The target is cytochrome c oxidase assembly factor 6 homolog, from jawed vertebrates: MAAPSMKERLACWEARDEYWKCLDENADDASRCKKIRSSFEASCPQLWIKYFDKRRDYLKFKEQFEAGQFQPSKTTAKS

The starting binder is a 79-residue minibinder with three helices: SKAEARRIVRRILRRSDRTLEEFEDLMQQINEAIEKVKAGEAVAENQRKIAALQKELKKVNKEIAGFDPEKLEKFLEAN

Here is the predicted structure of the unmutated complex.
Amino acid sequence: MAAPSMKERLACWEARDEYWKCLDENADDASRCKKIRSSFEASCPQLWIKYFDKRRDYLKFKEQFEAGQFQPSKTTAKS
Amino acid sequence: SKAEARRIVRRILRRSDRTLEEFEDLMQQINEAIEKVKAGEAVAENQRKIAALQKELKKVNKEIAGFDPEKLEKFLEAN
Repeated sequence: MAAPSMKERLACWEARDEYWKCLDENADDASRCKKIRSSFEASCPQLWIKYFDKRRDYLKFKEQFEAGQFQPSKTTAKS
Repeated sequence: SKAEARRIVRRILRRSDRTLEEFEDLMQQINEAIEKVKAGEAVAENQRKIAALQKELKKVNKEIAGFDPEKLEKFLEAN
């Protein structure tokens, strides 16, 4: 038993896709996606869950950084 | 300086991007070796390859776990 079955791999990727879609549709509000998150956690090896979470965090941060959104986040242009 | 802080973060993002690509490459190699085992192709050899790749994947994922967008945001805010 060295490797997951093809069915198990497909279920994991499908659950990830559903979870990421839910986050996209809900402005990254994970509290609205808890049921789907539970399915994702149940379908994937823990190592892959950690990777997918970090990859999403990276992509979201990179997108915002390249758009210039991580300038000083306070509006201190006046006063 | 603010420009210097942004250059540091950009360098960190480039390193993170390379590490994420490495993880995905390892995942693909694992998937390919699994398909060879299913096809009965060099089964013992490919099972050993899967084990070695999973070990390497774990090391790369530990590197990915070090990516912390909150820490980078605070660094940018402080500069």

The site is a largely aromatic stretch of the target, running from Leu47 and Tyr51 through Tyr58, Phe61 and Phe65 to Phe70 in the following loop. The target's Lys54 and Arg55 add positive charge among the rings. All structures here are computed, and the effect of each mutation is inferred from those predictions rather than measured.

Each mutant is built on the running best, initially the starting binder, and compared with it. Residues belong to the binder unless marked as the target's.

## Mutant 1: Phe23→Val and Ile50→Met

Phe23, in helix 1, rests against target Tyr51, while Ile50, in helix 2, has no steady contact with the target. With Phe23→Val and Ile50→Met, the binder is predicted to bind about as tightly. Val23 still meets the tyrosine and Met50 stays out of the interface, so a ring at position 23 seems dispensable. Neither mutation is kept.

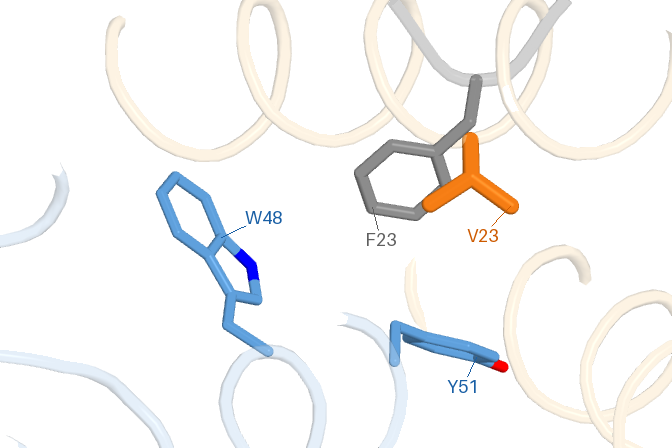
Phe23→Val beside target Trp48 and Tyr51, with the old side chain gray, the new one orange and target residues blue. These views use one predicted model apiece and draw its polar contacts as dashes; the text counts only contacts that most of the models share.

## Mutant 2: Phe67→Tyr

Phe67, in the loop between helices 2 and 3, lies against target Tyr58 and Phe61, and its backbone hydrogen-bonds to target Lys54. Predicted binding by the Phe67→Tyr variant trails that of the running best. The mutant cannot be placed reliably on the target, so its contacts are unknown. The added hydroxyl may be costly to bury among aromatic rings. Phe67 stays.

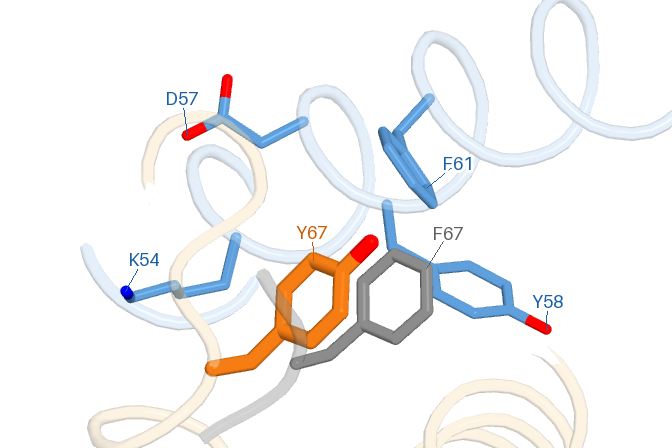
Phe67→Tyr with target Lys54, Asp57, Tyr58 and Phe61.

## Mutant 3: Asn61→Ser

Asn61, in helix 2, touches target Leu47. Asn61→Ser is expected to leave affinity essentially intact. Serine reaches the same leucine, and elsewhere Asn31 comes against target Arg9. Either small polar side chain apparently serves here, and the running best is unchanged.

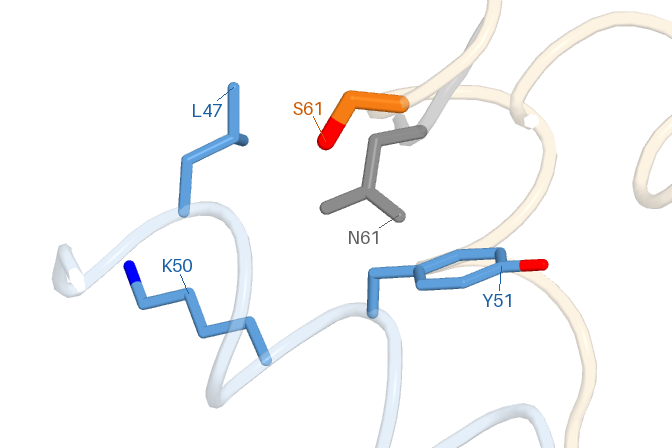
Asn61→Ser with target Leu47, Lys50 and Tyr51.

## Mutant 4: Phe67→Arg

Here a long, charged side chain replaces the loop ring that contacts target Tyr58 and Phe61. Compared with the running best, the binder carrying Phe67→Arg shows a loss of predicted affinity. Again no trustworthy pose emerges. Taken with the tyrosine result, this suggests that the position prefers a wholly nonpolar side chain, and phenylalanine is retained.

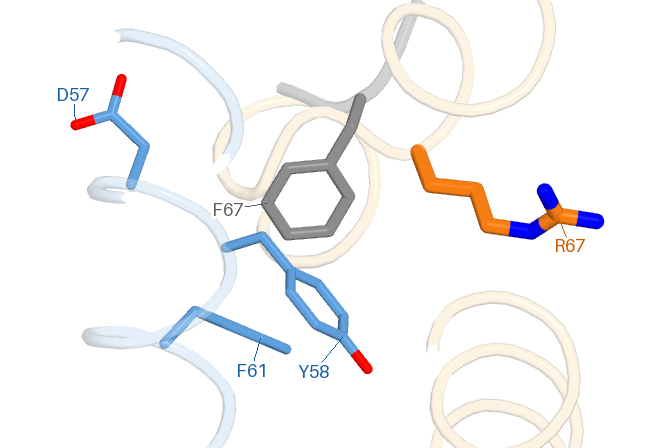
Phe67→Arg with target Asp57, Tyr58 and Phe61.

## Mutant 5: Ile64→Val and Ala65→Gly

Near the end of helix 2, Ile64 sits against target Tyr51 and Lys54, and the backbone of Ala65 hydrogen-bonds to that lysine. If both side chains are shortened, the mutant is predicted to roughly match the running best. Val64 keeps both partners, Gly65 only grazes the lysine, and Asn31 picks up target Arg9. This patch seems to tolerate trimming, but the pair is not carried forward.

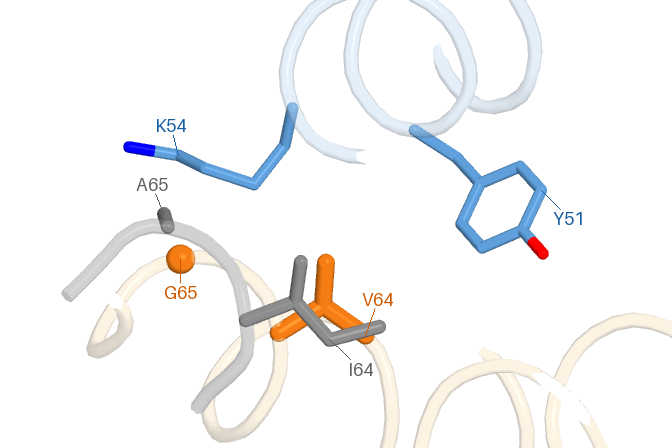
Ile64→Val and Ala65→Gly with target Tyr51 and Lys54.

## Mutant 6: Lys2→His

Lys2, at the start of helix 1, makes no lasting contact with the target. With Lys2→His, the modelled binder appears to bind more tightly. His2 settles against target Gln71 and Pro72. Elsewhere, Glu77 gains contact with target Phe70 and a backbone-to-backbone hydrogen bond with target Ser73, and Gln28 hydrogen-bonds to target Arg9.

A compact ring probably offers the target's loop a better surface than a flexible lysine does. This mutant becomes the running best.

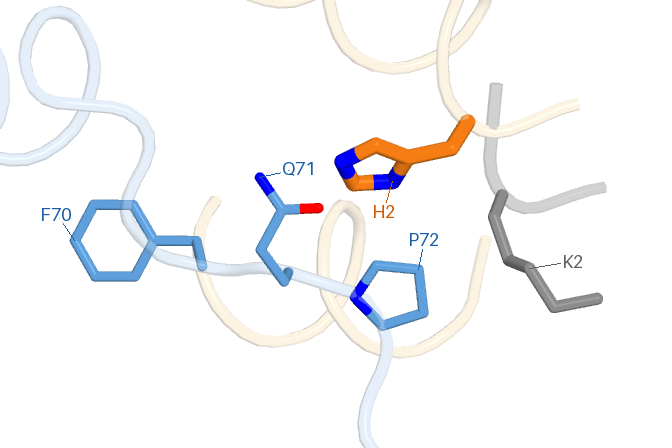
Lys2→His with target Phe70, Gln71 and Pro72.

## Mutant 7: Leu57→Met

Leu57, in helix 2, leans on target Leu47. Computed binding by the Leu57→Met variant surpasses that of the running best. Met57 reaches target Trp48, and Met27 gains contacts with target Trp13 and Phe52, although some others lapse, including the Gln28 hydrogen bond. The unbranched, flexible methionine may let the helices fit more closely against this aromatic cluster. The mutation is kept.

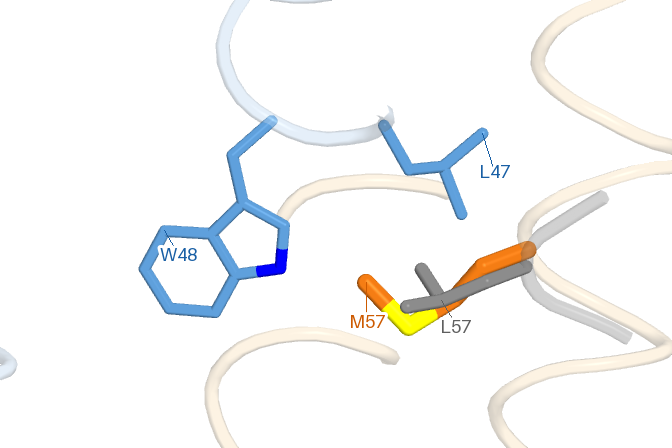
Leu57→Met with target Leu47 and Trp48.

## Mutant 8: Leu76→Tyr

Leu76, in helix 3, nestles against target Phe65 and Phe70. Leu76→Tyr is expected to lower affinity sharply. Tyr76 touches both rings, but Arg6 loses its hydrogen bonds to the backbone of target Phe65 and Gln69, and His2 parts from target Gln71. The bulkier side chain likely pushes the target's loop away from helix 1. Leucine stays.

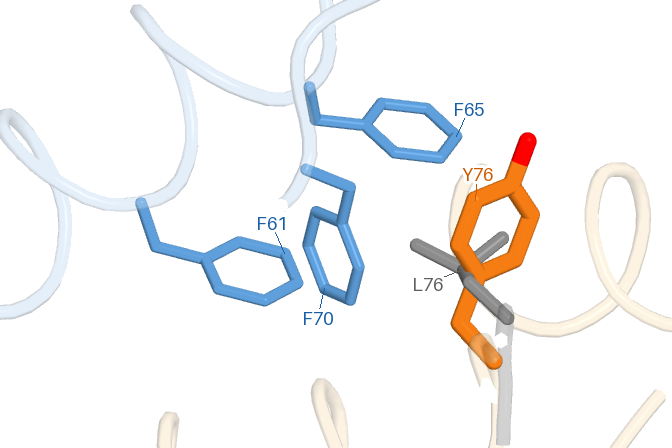
Leu76→Tyr with target Phe61, Phe65 and Phe70.

## Mutant 9: Leu76→Ala

The same leucine, in contact with target Phe65 and Phe70, is now cut back to a methyl group. Relative to the running best, the binder carrying Leu76→Ala shows a drop in predicted affinity. Ala76 reaches only target Phe70, Glu77 loses that ring, and Arg6 loses its bond to target Gln69. With both a larger and a smaller residue disfavored, leucine appears to be a good fit for the space, and it remains.

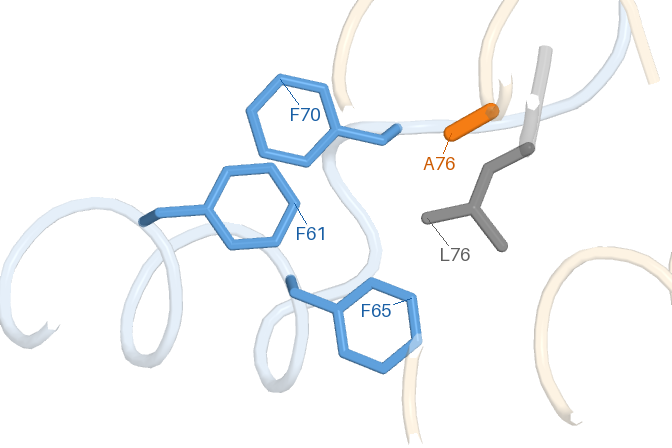
Leu76→Ala with target Phe61, Phe65 and Phe70.

## Mutant 10: Ser1→Tyr

Ser1, at the binder's amino terminus, just brushes target Lys78. If Ser1→Tyr goes ahead, the running best is predicted to be the better binder by far. Tyr1 finds no stable partner, and contacts vanish between His2 and target Gln71, Glu77 and target Phe70, and the Leu20 backbone and target Tyr51. The ring may disturb how neighboring His2 meets the target's loop, though the contacts do not fully explain so large an effect. Ser1 is retained.

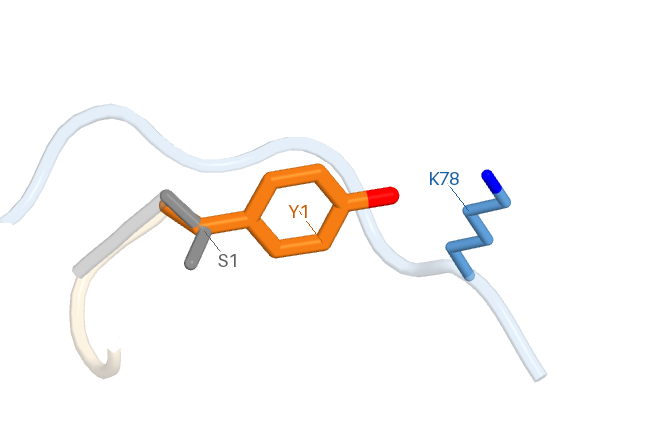
Ser1→Tyr with target Lys78.

## Mutant 11: Met57→Leu and Lys58→Leu

In helix 2, Met57 contacts target Trp48 and Lys58 contacts target Leu47. For Met57→Leu with Lys58→Leu, the prediction is weaker binding than the running best. Both leucines lie against target Leu47, while Met27 loses target Tyr51 and Phe52. This agrees with the earlier preference for methionine at position 57, but the share of Lys58→Leu cannot be separated. The pair is dropped.

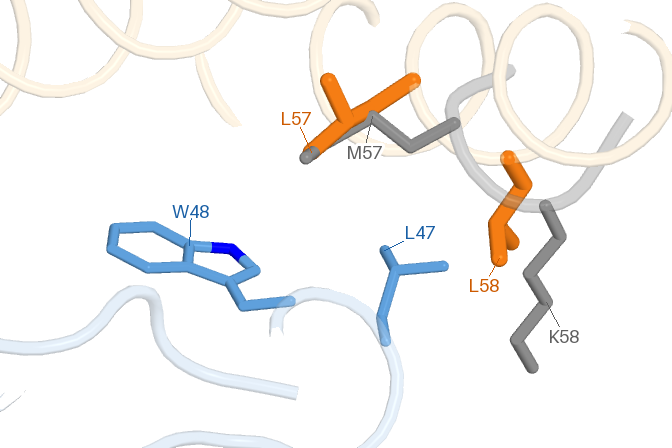
Met57→Leu and Lys58→Leu with target Leu47 and Trp48.

## Mutant 12: Ile34→Thr and Ala65→Gln

In the running best, Ile34 in helix 1 has only a glancing contact with target Arg9, as Ala65 in helix 2 does with target Lys54. With Ile34→Thr and Ala65→Gln, the binder is predicted to bind more tightly. Gln65 lies along target Lys50 and Lys54 and hydrogen-bonds to the backbone of the former, while Thr34 skims target Ala3 and Pro4.

Elsewhere, Glu35 and Gln54 gain hydrogen bonds to the backbone of target Met6 and Met1, respectively. Glutamine's reach and polar tip offer a plausible explanation, but either mutation could be responsible. Both are carried forward.

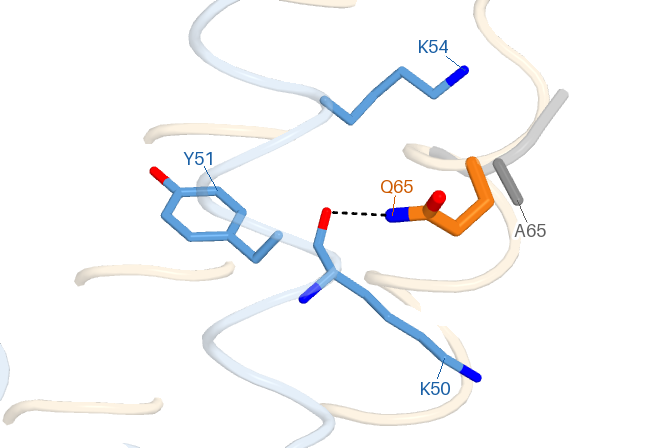
Ala65→Gln with target Lys50, Tyr51 and Lys54.

## Mutant 13: Gln54→Val

Gln54, in helix 2, hydrogen-bonds to the backbone of target Met1. Predicted binding by the Gln54→Val variant resembles that of the running best. Val54 touches target Ala2 instead, and Ile30 meets target Ala3. The hydrogen bond may be worth little, or the new nonpolar contacts may offset its loss. Gln54 stays.

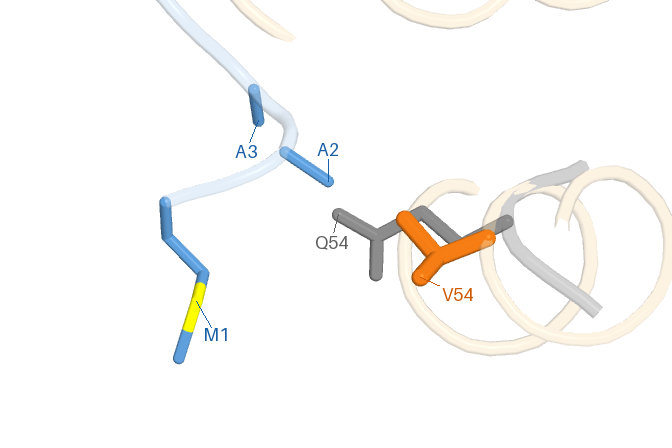
Gln54→Val with target Met1, Ala2 and Ala3.

## Mutant 14: Asp17→Glu

Asp17, in helix 1, touches and hydrogen-bonds to target Tyr58 and forms a salt bridge with target Lys62. Asp17→Glu is expected to raise affinity. Glu17 gives up the hydrogen bond but keeps the tyrosine contact and the salt bridge, and Met27 regains target Tyr51. The extra methylene may let the helix sit more comfortably, though the contacts give no clear reason. This is the new running best.

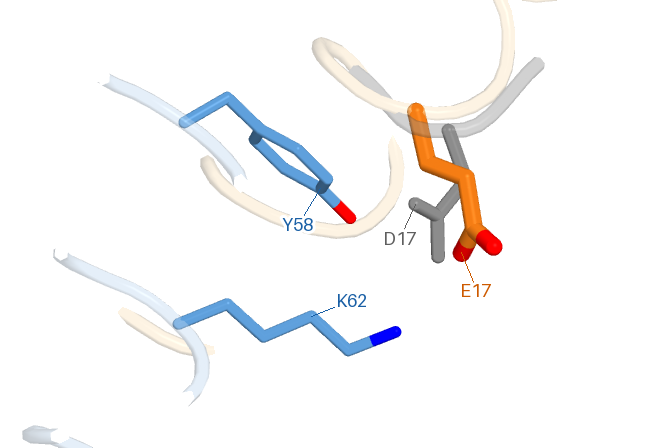
Asp17→Glu with target Tyr58 and Lys62.

## Mutant 15: Asn31→Asp and Glu77→Asn

Asn31, in helix 1, touches and hydrogen-bonds to target Arg9. Glu77, in helix 3, rests on target Phe70 and pairs its backbone with that of target Ser73. Compared with the running best, the binder carrying both mutations shows a loss of computed affinity.

Asp31 forms a salt bridge with the arginine, but Asn77 keeps only faint contact with the target's loop. A looser hold there may outweigh the new charge pair, although neither mutation is tested alone. Neither is kept.

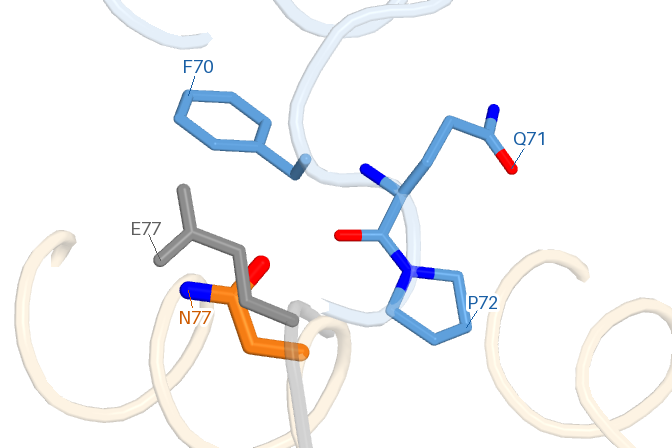
Glu77→Asn with target Phe70, Gln71 and Pro72.

## Mutant 16: Glu17→Arg

Glu17 lies against target Tyr58 and pairs with the charge of target Lys62. For the charge reversal Glu17→Arg, predicted binding is about unchanged from the running best. Arg17 has no salt bridge and scarcely reaches the tyrosine. The bridge therefore seems inessential, and charge cannot by itself explain glutamate's advantage over aspartate. Glu17 remains.

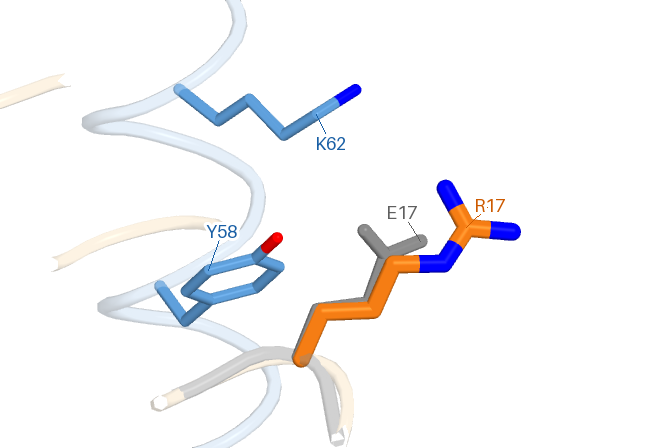
Glu17→Arg with target Tyr58 and Lys62.

## Mutant 17: Arg6→Asp and Pro69→Trp

Arg6, in helix 1, lies on target Phe65 and hydrogen-bonds to the backbone of target Phe65 and Gln69. Pro69, in helix 3, contacts target Phe61. If both mutations go ahead, the running best is expected to remain much the better binder.

The mutant has no dependable pose. Aspartate cannot donate arginine's hydrogen bonds, and tryptophan may crowd the space proline fills, so either or both could be at fault. The pair is discarded.

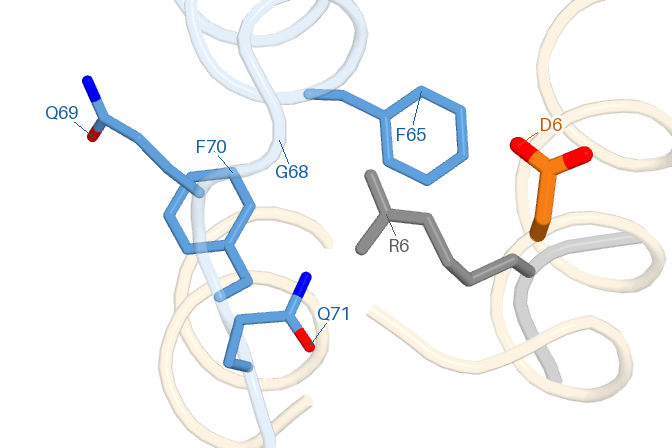
Arg6→Asp, laid onto the earlier design's pose, with target Phe65, Gly68, Gln69, Phe70 and Gln71.

## Mutant 18: Glu35→Asp

Glu35, in helix 1, touches target Met6 and forms a salt bridge with target Arg9. With Glu35→Asp, the modelled binder appears to bind more tightly. Asp35 keeps the bridge without the methionine contact, and Asn31 loses its hydrogen bond to the arginine. The contacts do not account for the gain, though a shorter side chain may sacrifice less freedom in forming the same charge pair. The mutation is kept.

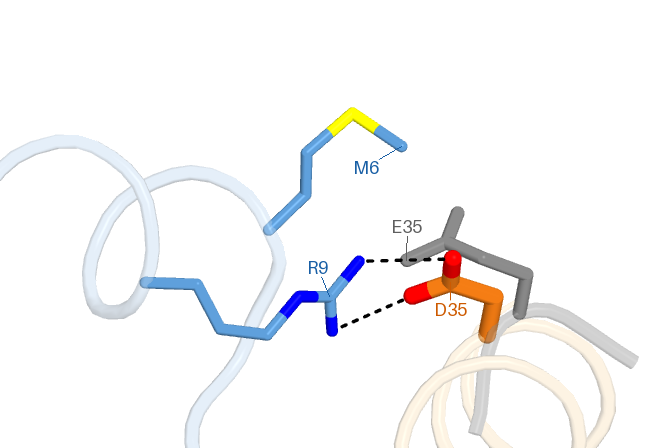
Glu35→Asp with target Met6 and Arg9.

## Mutant 19: Leu72→Ile

Leu72, in helix 3, sits against target Phe61. Predicted binding by the Leu72→Ile variant is similar to that of the running best. Ile72 meets the same ring, suggesting that the branching of this nonpolar side chain matters little. Leu72 stays.

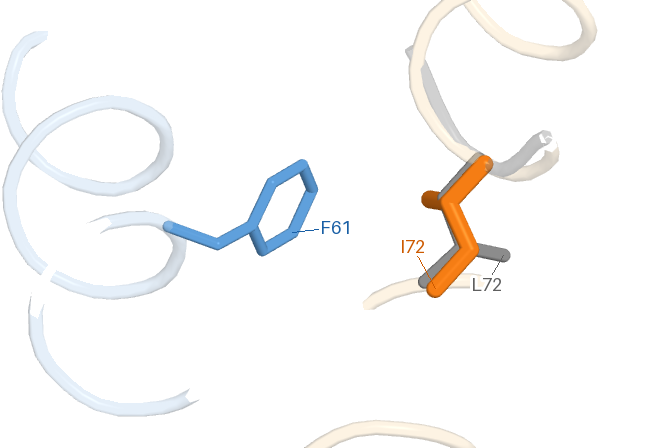
Leu72→Ile with target Phe61.

## The overall best and what the target wants

Mutant 18 is the overall best, carrying Lys2→His, Asp17→Glu, Ile34→Thr, Glu35→Asp, Leu57→Met and Ala65→Gln. Its interface is modelled with confidence, and it is predicted to bind far better than the starting binder.

Its sequence is: SHAEARRIVRRILRRSERTLEEFEDLMQQINEATDKVKAGEAVAENQRKIAALQKEMKKVNKEIQGFDPEKLEKFLEAN

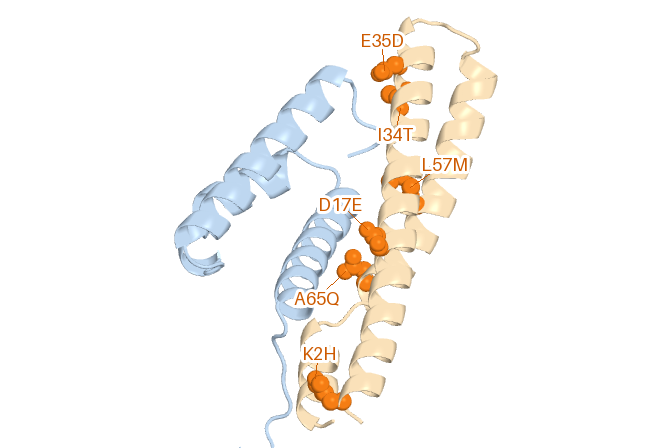
The whole final complex, with the target pale blue, the binder pale orange and side chains that differ from the start as orange spheres.

The predictions favor a binder that covers the target's aromatic stretch with well-fitted nonpolar side chains. Val9, Leu13, Phe67, Pro69, Leu72 and Leu76 line the region around target Tyr58, Phe61 and Phe65, while Leu20, Phe23, Met27 and Ile64 surround target Tyr51. Phenylalanine is preferred at position 67 and leucine at 76, whereas 23, 64 and 72 accept the other nonpolar residues tried. Methionine is favored over leucine at 57, although in the final model it rests on target Leu47 and Met27 takes target Trp48.

At the target's loop, the predictions favor a histidine ring at position 2, alongside Arg6 and Glu77, which hydrogen-bond to the target's backbone. Elsewhere they favor a short acid at 35 facing target Arg9, Gln65 together with Thr34, and glutamate over aspartate at 17, where arginine does about as well as glutamate.

They argue against tyrosine or arginine at 67, a much larger or smaller residue at 76, and tyrosine at 1. They also disfavor the pairs Asp6 with Trp69, Asp31 with Asn77, and Leu57 with Leu58. Several of the predicted losses coincide with a looser hold on the target between Phe65 and Ser73, so a new mutation is best judged by its effect there as well as by its own contacts.